Reshaping a nanobody against an archaeal katanin-like ATPase

The starting design was a 122-residue nanobody modelled against a largely helical portion of the p60 katanin AAA family ATPase from Sulfolobaceae.

Target sequence: MSAQVMLEDMARKYAILAVKADKEGKVDDAITYYKKAIEVLSQIIVLYPESVARTAYEQMINEYKKRISYLEKVLPASSDGSG

Starting nanobody: QVQLVESGGGLVQAGGSLRLSCAASGRGVSFLAFGWFRQAPGKERDIVAAIFVNVGDAYYADSVKGRFTISRDNAKNTVYLQMNSLKPEDTAVYYCNAVYEDEVTGKILGSWGQGTQVTVSS

In silico complex, binder last:
Amino acid sequence: MSAQVMLEDMARKYAILAVKADKEGKVDDAITYYKKAIEVLSQIIVLYPESVARTAYEQMINEYKKRISYLEKVLPASSDGSG
Amino acid sequence: QVQLVESGGGLVQAGGSLRLSCAASGRGVSFLAFGWFRQAPGKERDIVAAIFVNVGDAYYADSVKGRFTISRDNAKNTVYLQMNSLKPEDTAVYYCNAVYEDEVTGKILGSWGQGTQVTVSS
Repeated sequence: MSAQVMLEDMARKYAILAVKADKEGKVDDAITYYKKAIEVLSQIIVLYPESVARTAYEQMINEYKKRISYLEKVLPASSDGSG
Repeated sequence: QVQLVESGGGLVQAGGSLRLSCAASGRGVSFLAFGWFRQAPGKERDIVAAIFVNVGDAYYADSVKGRFTISRDNAKNTVYLQMNSLKPEDTAVYYCNAVYEDEVTGKILGSWGQGTQVTVSS
């Protein structure tokens, strides 16, 4: 298995953990896992700068950064979630 | 804008150990990851190990798992590669890589060291 595929699997694992934590209202865990995914994707971009998938990696990074920003600013009140 | 200086390479007998160091310097950046890569003659530069700043976990190529350990000294912005049970096939130029975000532009960038030679004799 190529290093690119192994790193992609790692990033996907962290993204899955981030989404799960996000859905469960575990804001700190979600932010941590999104940051982990970003760090792995960033390494892939540097290692494989000519990859045809580069744009997709950059889009995923931007999406996760936006979600982190949202979670840091508004979602802390989700623990008070009133029904 | 980020400079990397590798050290610790050399000649070692098979079964031996070496510890590589990489000191990173730069202003106005947020480090995201560090890595060690190697390039043998006639081959492409391949990843050996990576460490992720906020994760603490490491990635290792299958060929080095259980023998090599990547670590980081947060206080010095220095990354290390402990290489144990060295084999002749580990012979290569080893390069340090840093992945960082430019704090002004938000762009993700990488910098490479000049490389340090590791030679493992049988």

Residues are numbered sequentially along each chain, without an antibody numbering scheme. The structures were computed, as was every judgment of whether binding rose, fell or held; nothing was measured.

The nanobody leaned on the target's helices mainly through two loops. In CDR2, Phe52 lay against target Met10, Glu39 and Val40, while Val53 and Asn54 hydrogen-bonded to Glu39 and Asp57 to target Tyr14. In CDR3, Val99 covered target Ser42, Gln43 and Val46, and Glu101 formed a salt bridge with target Lys65. Framework Phe37 met target Leu47. Each variant below mutated the nanobody and was compared with the reference, the best design up to that point.

The first variant combined A33R, at a CDR1 alanine with no steady target contact, and F52E, at the ring lying on target Met10, Glu39 and Val40. The predicted verdict was detrimental. No reliable binding arrangement emerged. A carboxylate beside target Glu39 may have been repelled, though the arginine could equally have been responsible.

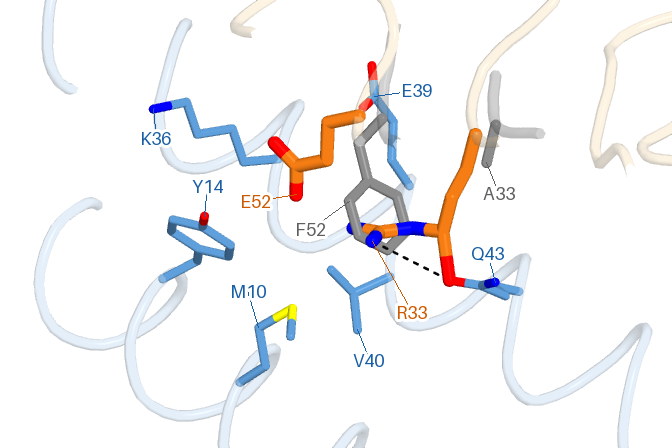
F52E and A33R near target Met10, Glu39, Val40 and Gln43, with old side chains gray, new ones orange and target residues blue. In every panel, a dashed line is a polar contact in that particular model; the text follows the consensus of the predictions, so the two can differ.

F34L changed a CDR1 residue that only grazed target Gln43. Predicted binding held, and the reference stayed. Leucine made no steady contact, suggesting that the ring had contributed little directly.

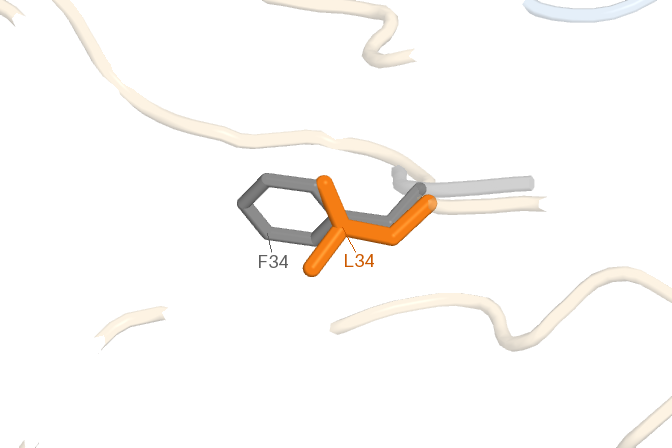
F34L, with no target residue close enough to be drawn.

N54D and Y59D together replaced the asparagine bonded to target Glu39 and the tyrosine resting on target Met6 and Met10. The pair was computed to reduce affinity and left the placement uncertain. Negative charge plausibly suited neither an acidic neighbour nor a methionine patch, but the two effects could not be separated.

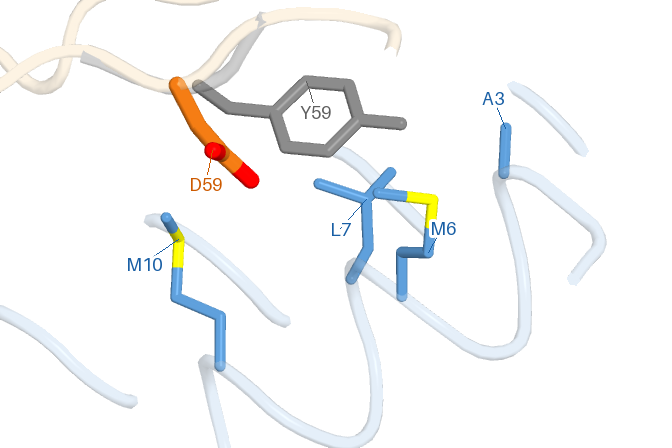
Y59D overlaid on the earlier design's pose, near target Ala3, Met6, Leu7 and Met10.

F52I exchanged the ring on target Met10, Glu39 and Val40 for a branched aliphatic side chain. The nanobody was predicted to hold the target far more firmly, and this became the reference. Ile52 touched target Tyr14, Lys36, Glu39 and Val40. Nanobody Ala33 now met target Gln43, the backbone of Phe34 hydrogen-bonded to that glutamine, and Asn54 reached target Lys36. The smaller side chain probably let both loops settle closer.

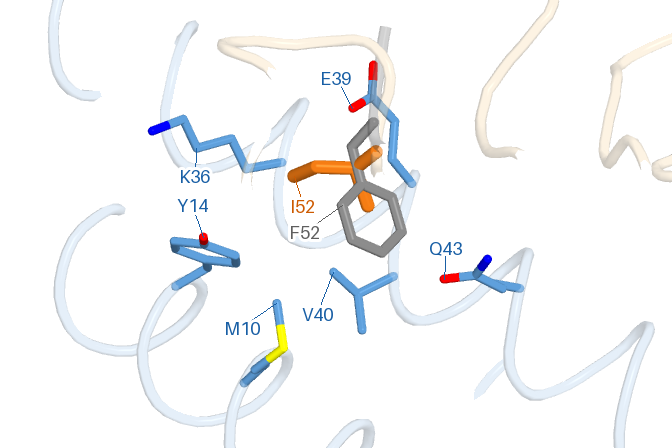
F52I among target Met10, Tyr14, Lys36, Glu39, Val40 and Gln43.

L32M and G110R altered a CDR1 leucine against target Glu39 and a CDR3 glycine skimming target Val46. The computed verdict was strongly detrimental, with no dependable pose. Arginine may have found no room in place of glycine, although methionine's share was unknown.

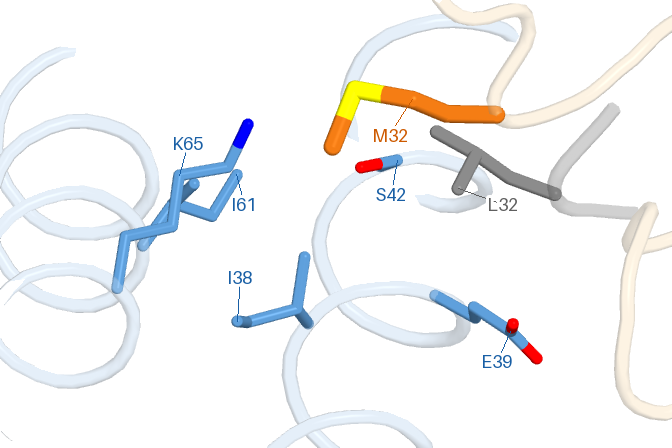
L32M near target Ile38, Glu39, Ser42, Ile61 and Lys65.

I52V shortened the isoleucine touching target Tyr14, Lys36, Glu39 and Val40. Modelled binding worsened. Valine kept only Glu39, and a new contact between nanobody Asn54 and target Lys35 did not compensate. This site apparently needed isoleucine's reach without phenylalanine's bulk.

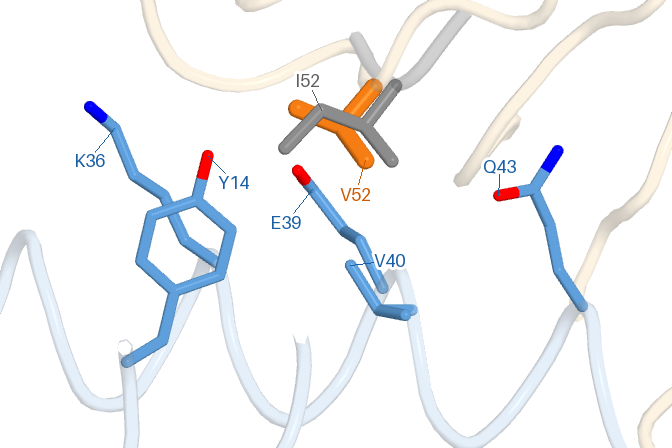
I52V beside target Tyr14, Lys36, Glu39, Val40 and Gln43.

I108V made the same trim in CDR3, where isoleucine lay against target Ser42 and Ile61. It was predicted to lower affinity. Valine retained Ser42 but lost Ile61, probably giving up a useful hydrophobic contact.

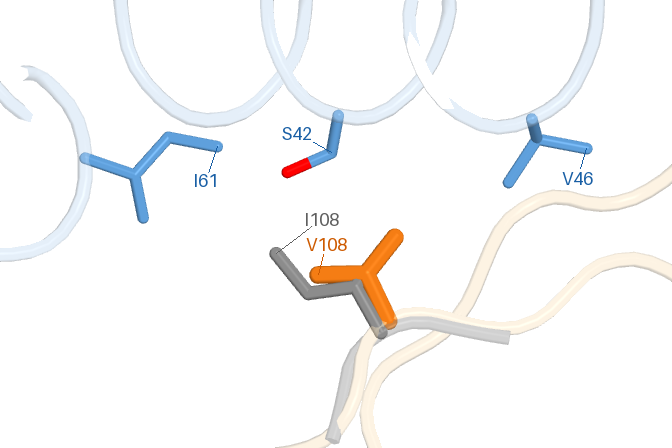
I108V near target Ser42, Val46 and Ile61.

V99L enlarged the valine covering target Ser42, Gln43 and Val46. The nanobody was expected to hold the target much less firmly, and its position became uncertain. A longer side chain likely could not fit so close to the helix.

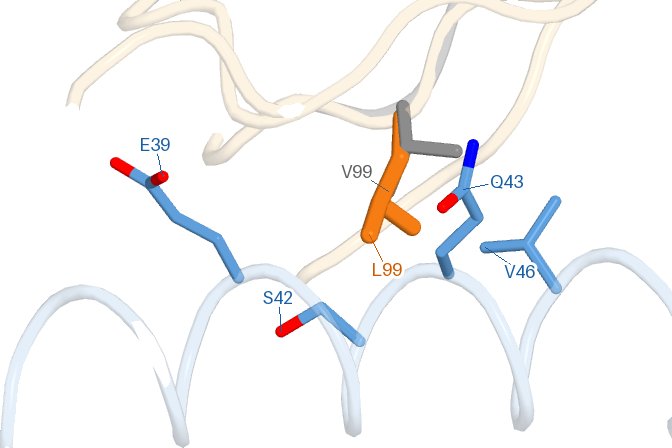
V99L overlaid on the earlier design's pose, near target Glu39, Ser42, Gln43 and Val46.

A33L enlarged the alanine now resting on target Gln43. The predicted effect was severely detrimental. No trustworthy complex formed in the model, suggesting that there was room here only for a small residue.

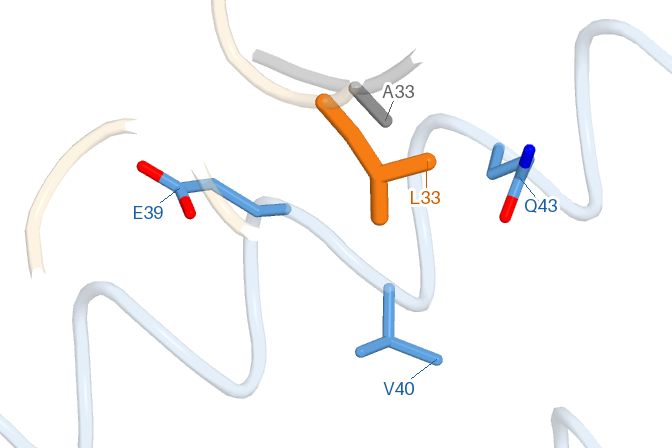
A33L beside target Glu39, Val40 and Gln43.

I108L moved the branch point of the side chain touching target Ser42 and Ile61. Computed binding worsened. Leucine kept Ser42 and reached target Ile45 and Val46 but, like valine, lost Ile61. Isoleucine's particular shape seemed to matter more than added neighbours.

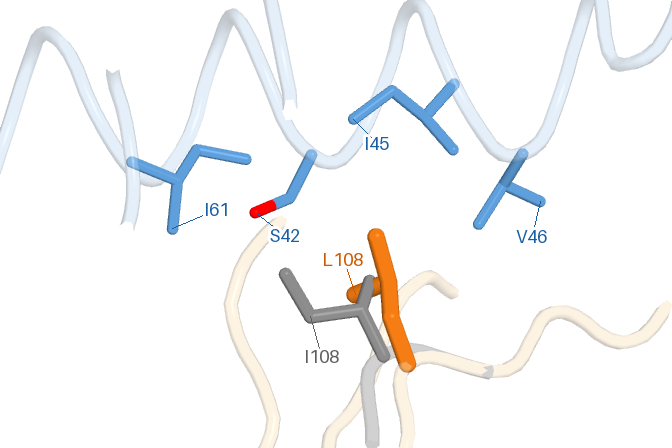
I108L among target Ser42, Ile45, Val46 and Ile61.

G110N added a side chain to the glycine at the edge of target Val46. This was predicted to reduce affinity sharply and yielded no settled pose. With only this position changed, the result suggested a need for glycine's small size or backbone freedom.

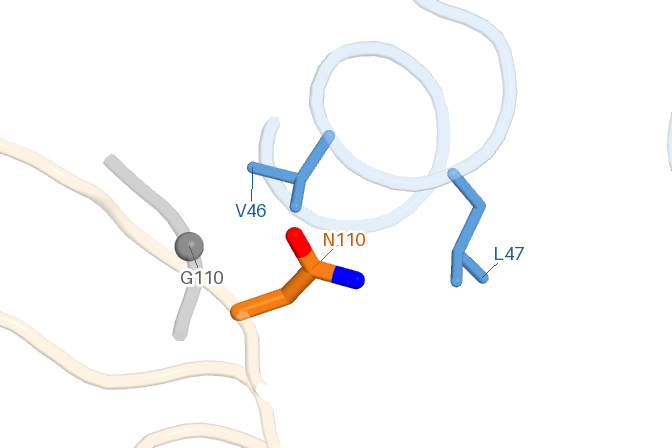
G110N near target Val46 and Leu47.

D57P replaced an aspartate that, in this reference, hydrogen-bonded to target Tyr14 and formed a salt bridge with target Lys36. The modelled grip was far weaker, and the nanobody could not be placed reliably. Proline could make neither side-chain interaction and may also have distorted CDR2.

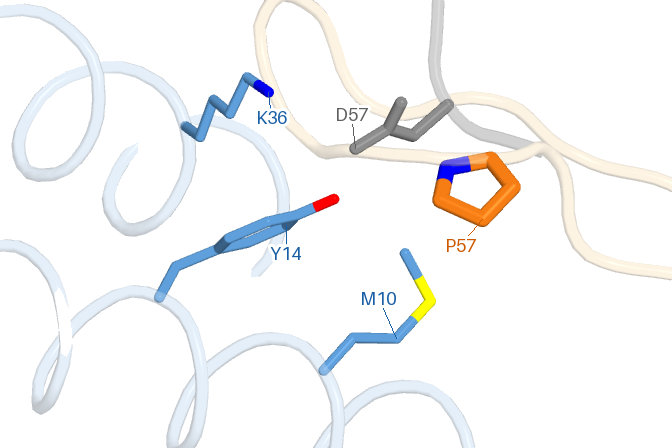
D57P overlaid on the earlier design's pose, near target Met10, Tyr14 and Lys36.

A50F put a ring on a CDR2 alanine that just brushed target Gln43. The computed verdict was strongly detrimental. Phenylalanine reached target Leu7, Met10 and Gln43, but the backbone hydrogen bond from nanobody Phe34 to Gln43 disappeared. The added bulk probably wedged the surfaces apart.

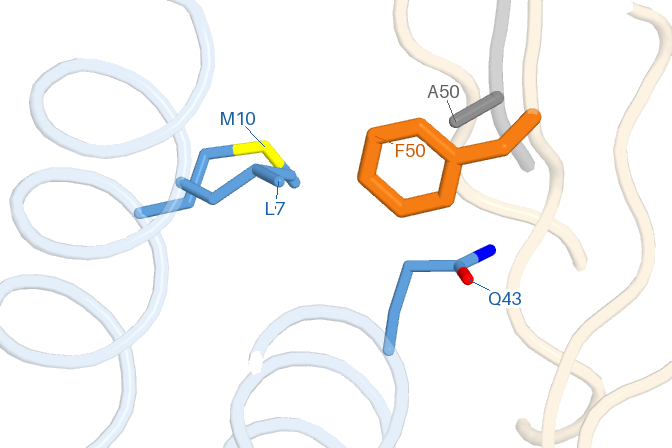
A50F beside target Leu7, Met10 and Gln43.

Y59L replaced the tyrosine, which by then lay on target Ala3 and Met6. Predicted binding improved, and the mutation joined F52I in the reference. Leucine contacted target Met6, Leu7 and Met10, a nonpolar patch that likely suited a compact aliphatic group better than the tyrosine ring.

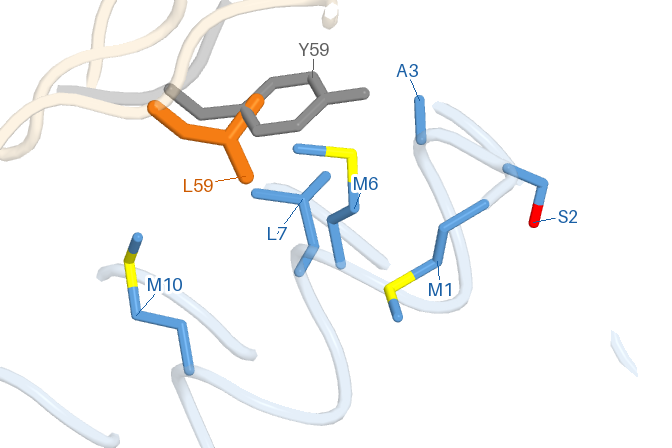
Y59L near target Met1, Ala3, Met6, Leu7 and Met10.

N54S and V55G shrank neighbouring CDR2 residues. Both had touched target Lys36, and Asn54 also lay against and hydrogen-bonded to target Glu39. The pair was computed to enhance affinity, and both were carried forward. Ser54 preserved the hydrogen bonds and the Lys36 contact, Gly55 only skimmed target Tyr14 and Lys36, and nanobody Ile52 lost Tyr14. The contacts did not explain the gain; a less strained turn was possible, but neither mutation could be credited alone.

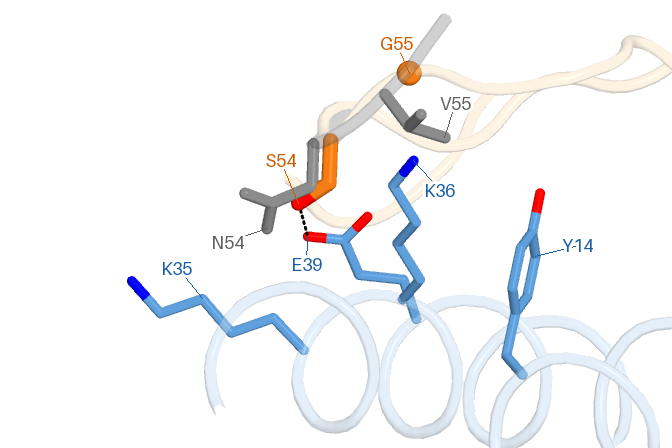
N54S and V55G near target Tyr14, Lys35, Lys36 and Glu39.

N97V and G110I changed CDR3 residues in slight contact with target Val46 and, for Asn97, Leu47. The nanobody was predicted to hold the target far less firmly, with no clear docking position. This fitted the other glycine replacements at position 110, although valine's role remained unresolved.

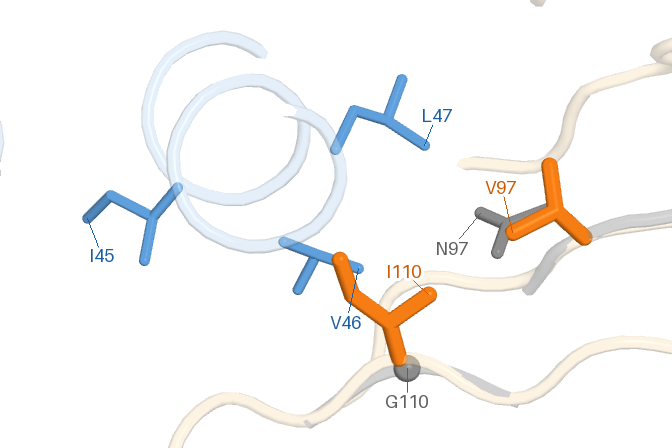
G110I and N97V overlaid on the earlier design's pose, near target Ile45, Val46 and Leu47.

G55D replaced the glycine skimming target Tyr14 and Lys36. The predicted effect was inconsequential, so the reference kept glycine. A hydrogen bond involving the backbone formed with Lys36, perhaps too exposed to solvent to add much.

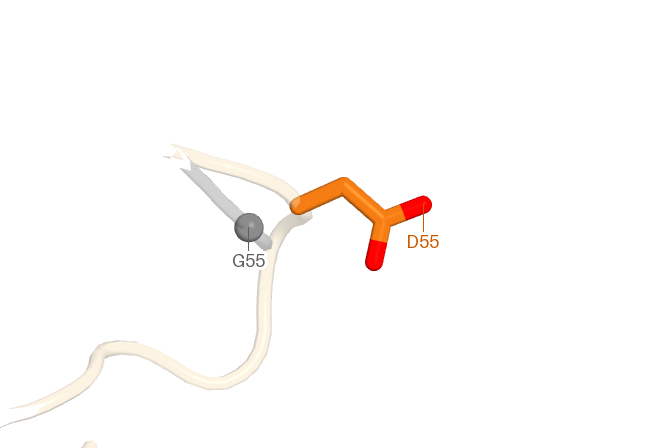
G55D, with no target residue within drawing distance.

I52W and N97Y introduced aromatics in place of the isoleucine on target Lys36, Glu39 and Val40 and the asparagine near target Val46 and Leu47. Modelled binding worsened greatly. The nanobody shifted, placing Trp52 on target Met10, Lys13, Tyr14 and Leu17, and Tyr97 on target Ala3 and Met6. Nanobody Ala33 and Phe34 lost target Gln43, and Ser54 lost target Lys36. One or both rings were probably too large for the earlier fit.

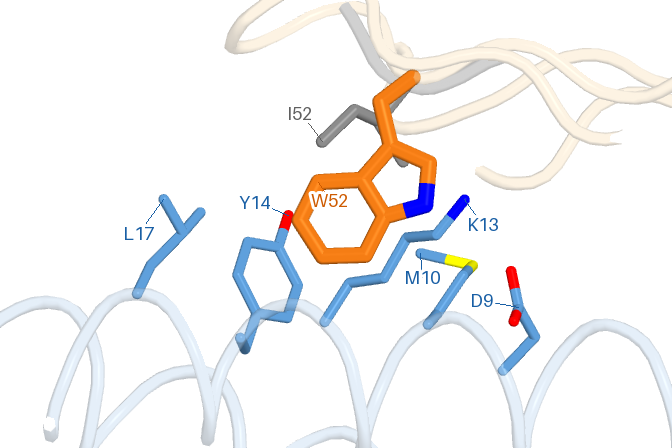
I52W with the old binder overlaid on the new pose, near target Asp9, Met10, Lys13, Tyr14 and Leu17.

A33S and S54L changed the alanine on target Gln43 and the serine that touched target Lys36 and bonded to Glu39. Together they were predicted to reduce affinity. Ser33 kept Gln43. Leu54 contacted target Thr32, Lys35 and Lys36 and kept the backbone bond to Glu39, but lost the side-chain bond. Nanobody Ile52 traded target Val40 for Tyr14, and Asp57 regained its bonds to target Tyr14 and Lys36. The losses may have outweighed these gains, though neither mutation was tested alone.

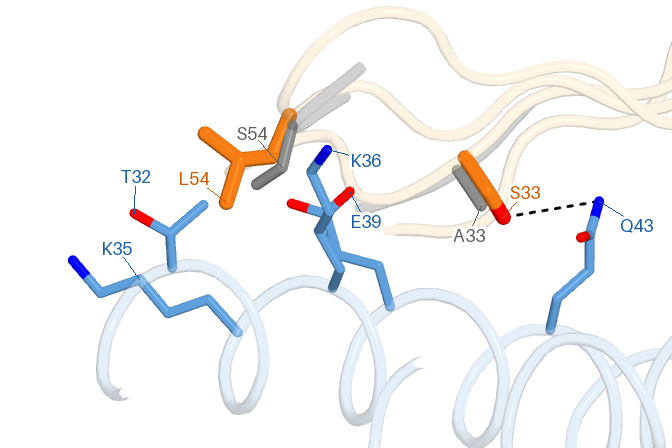
S54L and A33S near target Thr32, Lys35, Lys36, Glu39 and Gln43.

The best design overall carried F52I, N54S, V55G and Y59L. It was predicted to bind far better than the start, with a confidently modelled interface.

Final nanobody: QVQLVESGGGLVQAGGSLRLSCAASGRGVSFLAFGWFRQAPGKERDIVAAIIVSGGDALYADSVKGRFTISRDNAKNTVYLQMNSLKPEDTAVYYCNAVYEDEVTGKILGSWGQGTQVTVSS

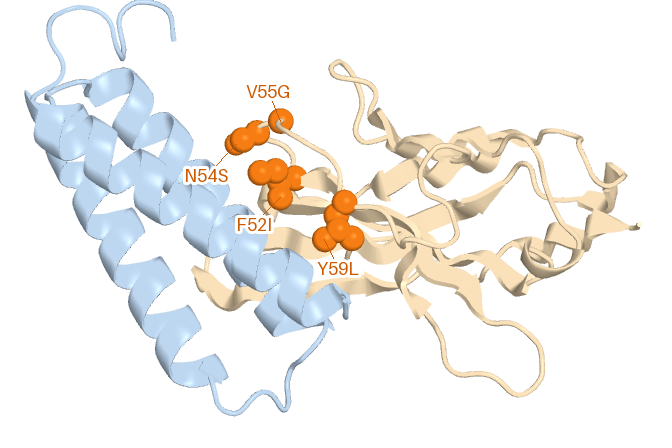
The final complex, with the target pale blue, the nanobody pale orange and side chains that differ from the start as orange spheres.

Against this target, the predictions favored a close fit along the helix running from Lys36 to Leu47. On the nanobody, that meant isoleucine at 52 against target Lys36, Glu39 and Val40, and a small hydrogen-bond donor at 54 to hold Glu39 alongside the backbone of Val53. Alanine at 33 and 50 appeared to leave room for the Phe34 backbone to bond to target Gln43. Leucine at 59 suited the target's Met6, Leu7 and Met10 patch. In CDR3, valine at 99, isoleucine at 108 and glycine at 110 were preferred, and Asp57 in CDR2 fared better than proline. Position 55 accepted glycine or aspartate. The Glu101 salt bridge to target Lys65 and the framework contacts of Phe37 and Trp112 with target Leu47 were present in the final model but went untested.

The predictions argued against extra bulk at 33, 50, 99 and 110, aromatic rings at 52 and, less certainly, acidic residues facing target Glu39 or the methionine patch. Touching more of the target did not help when it came at the cost of the hydrogen bonds to Glu39 or Gln43.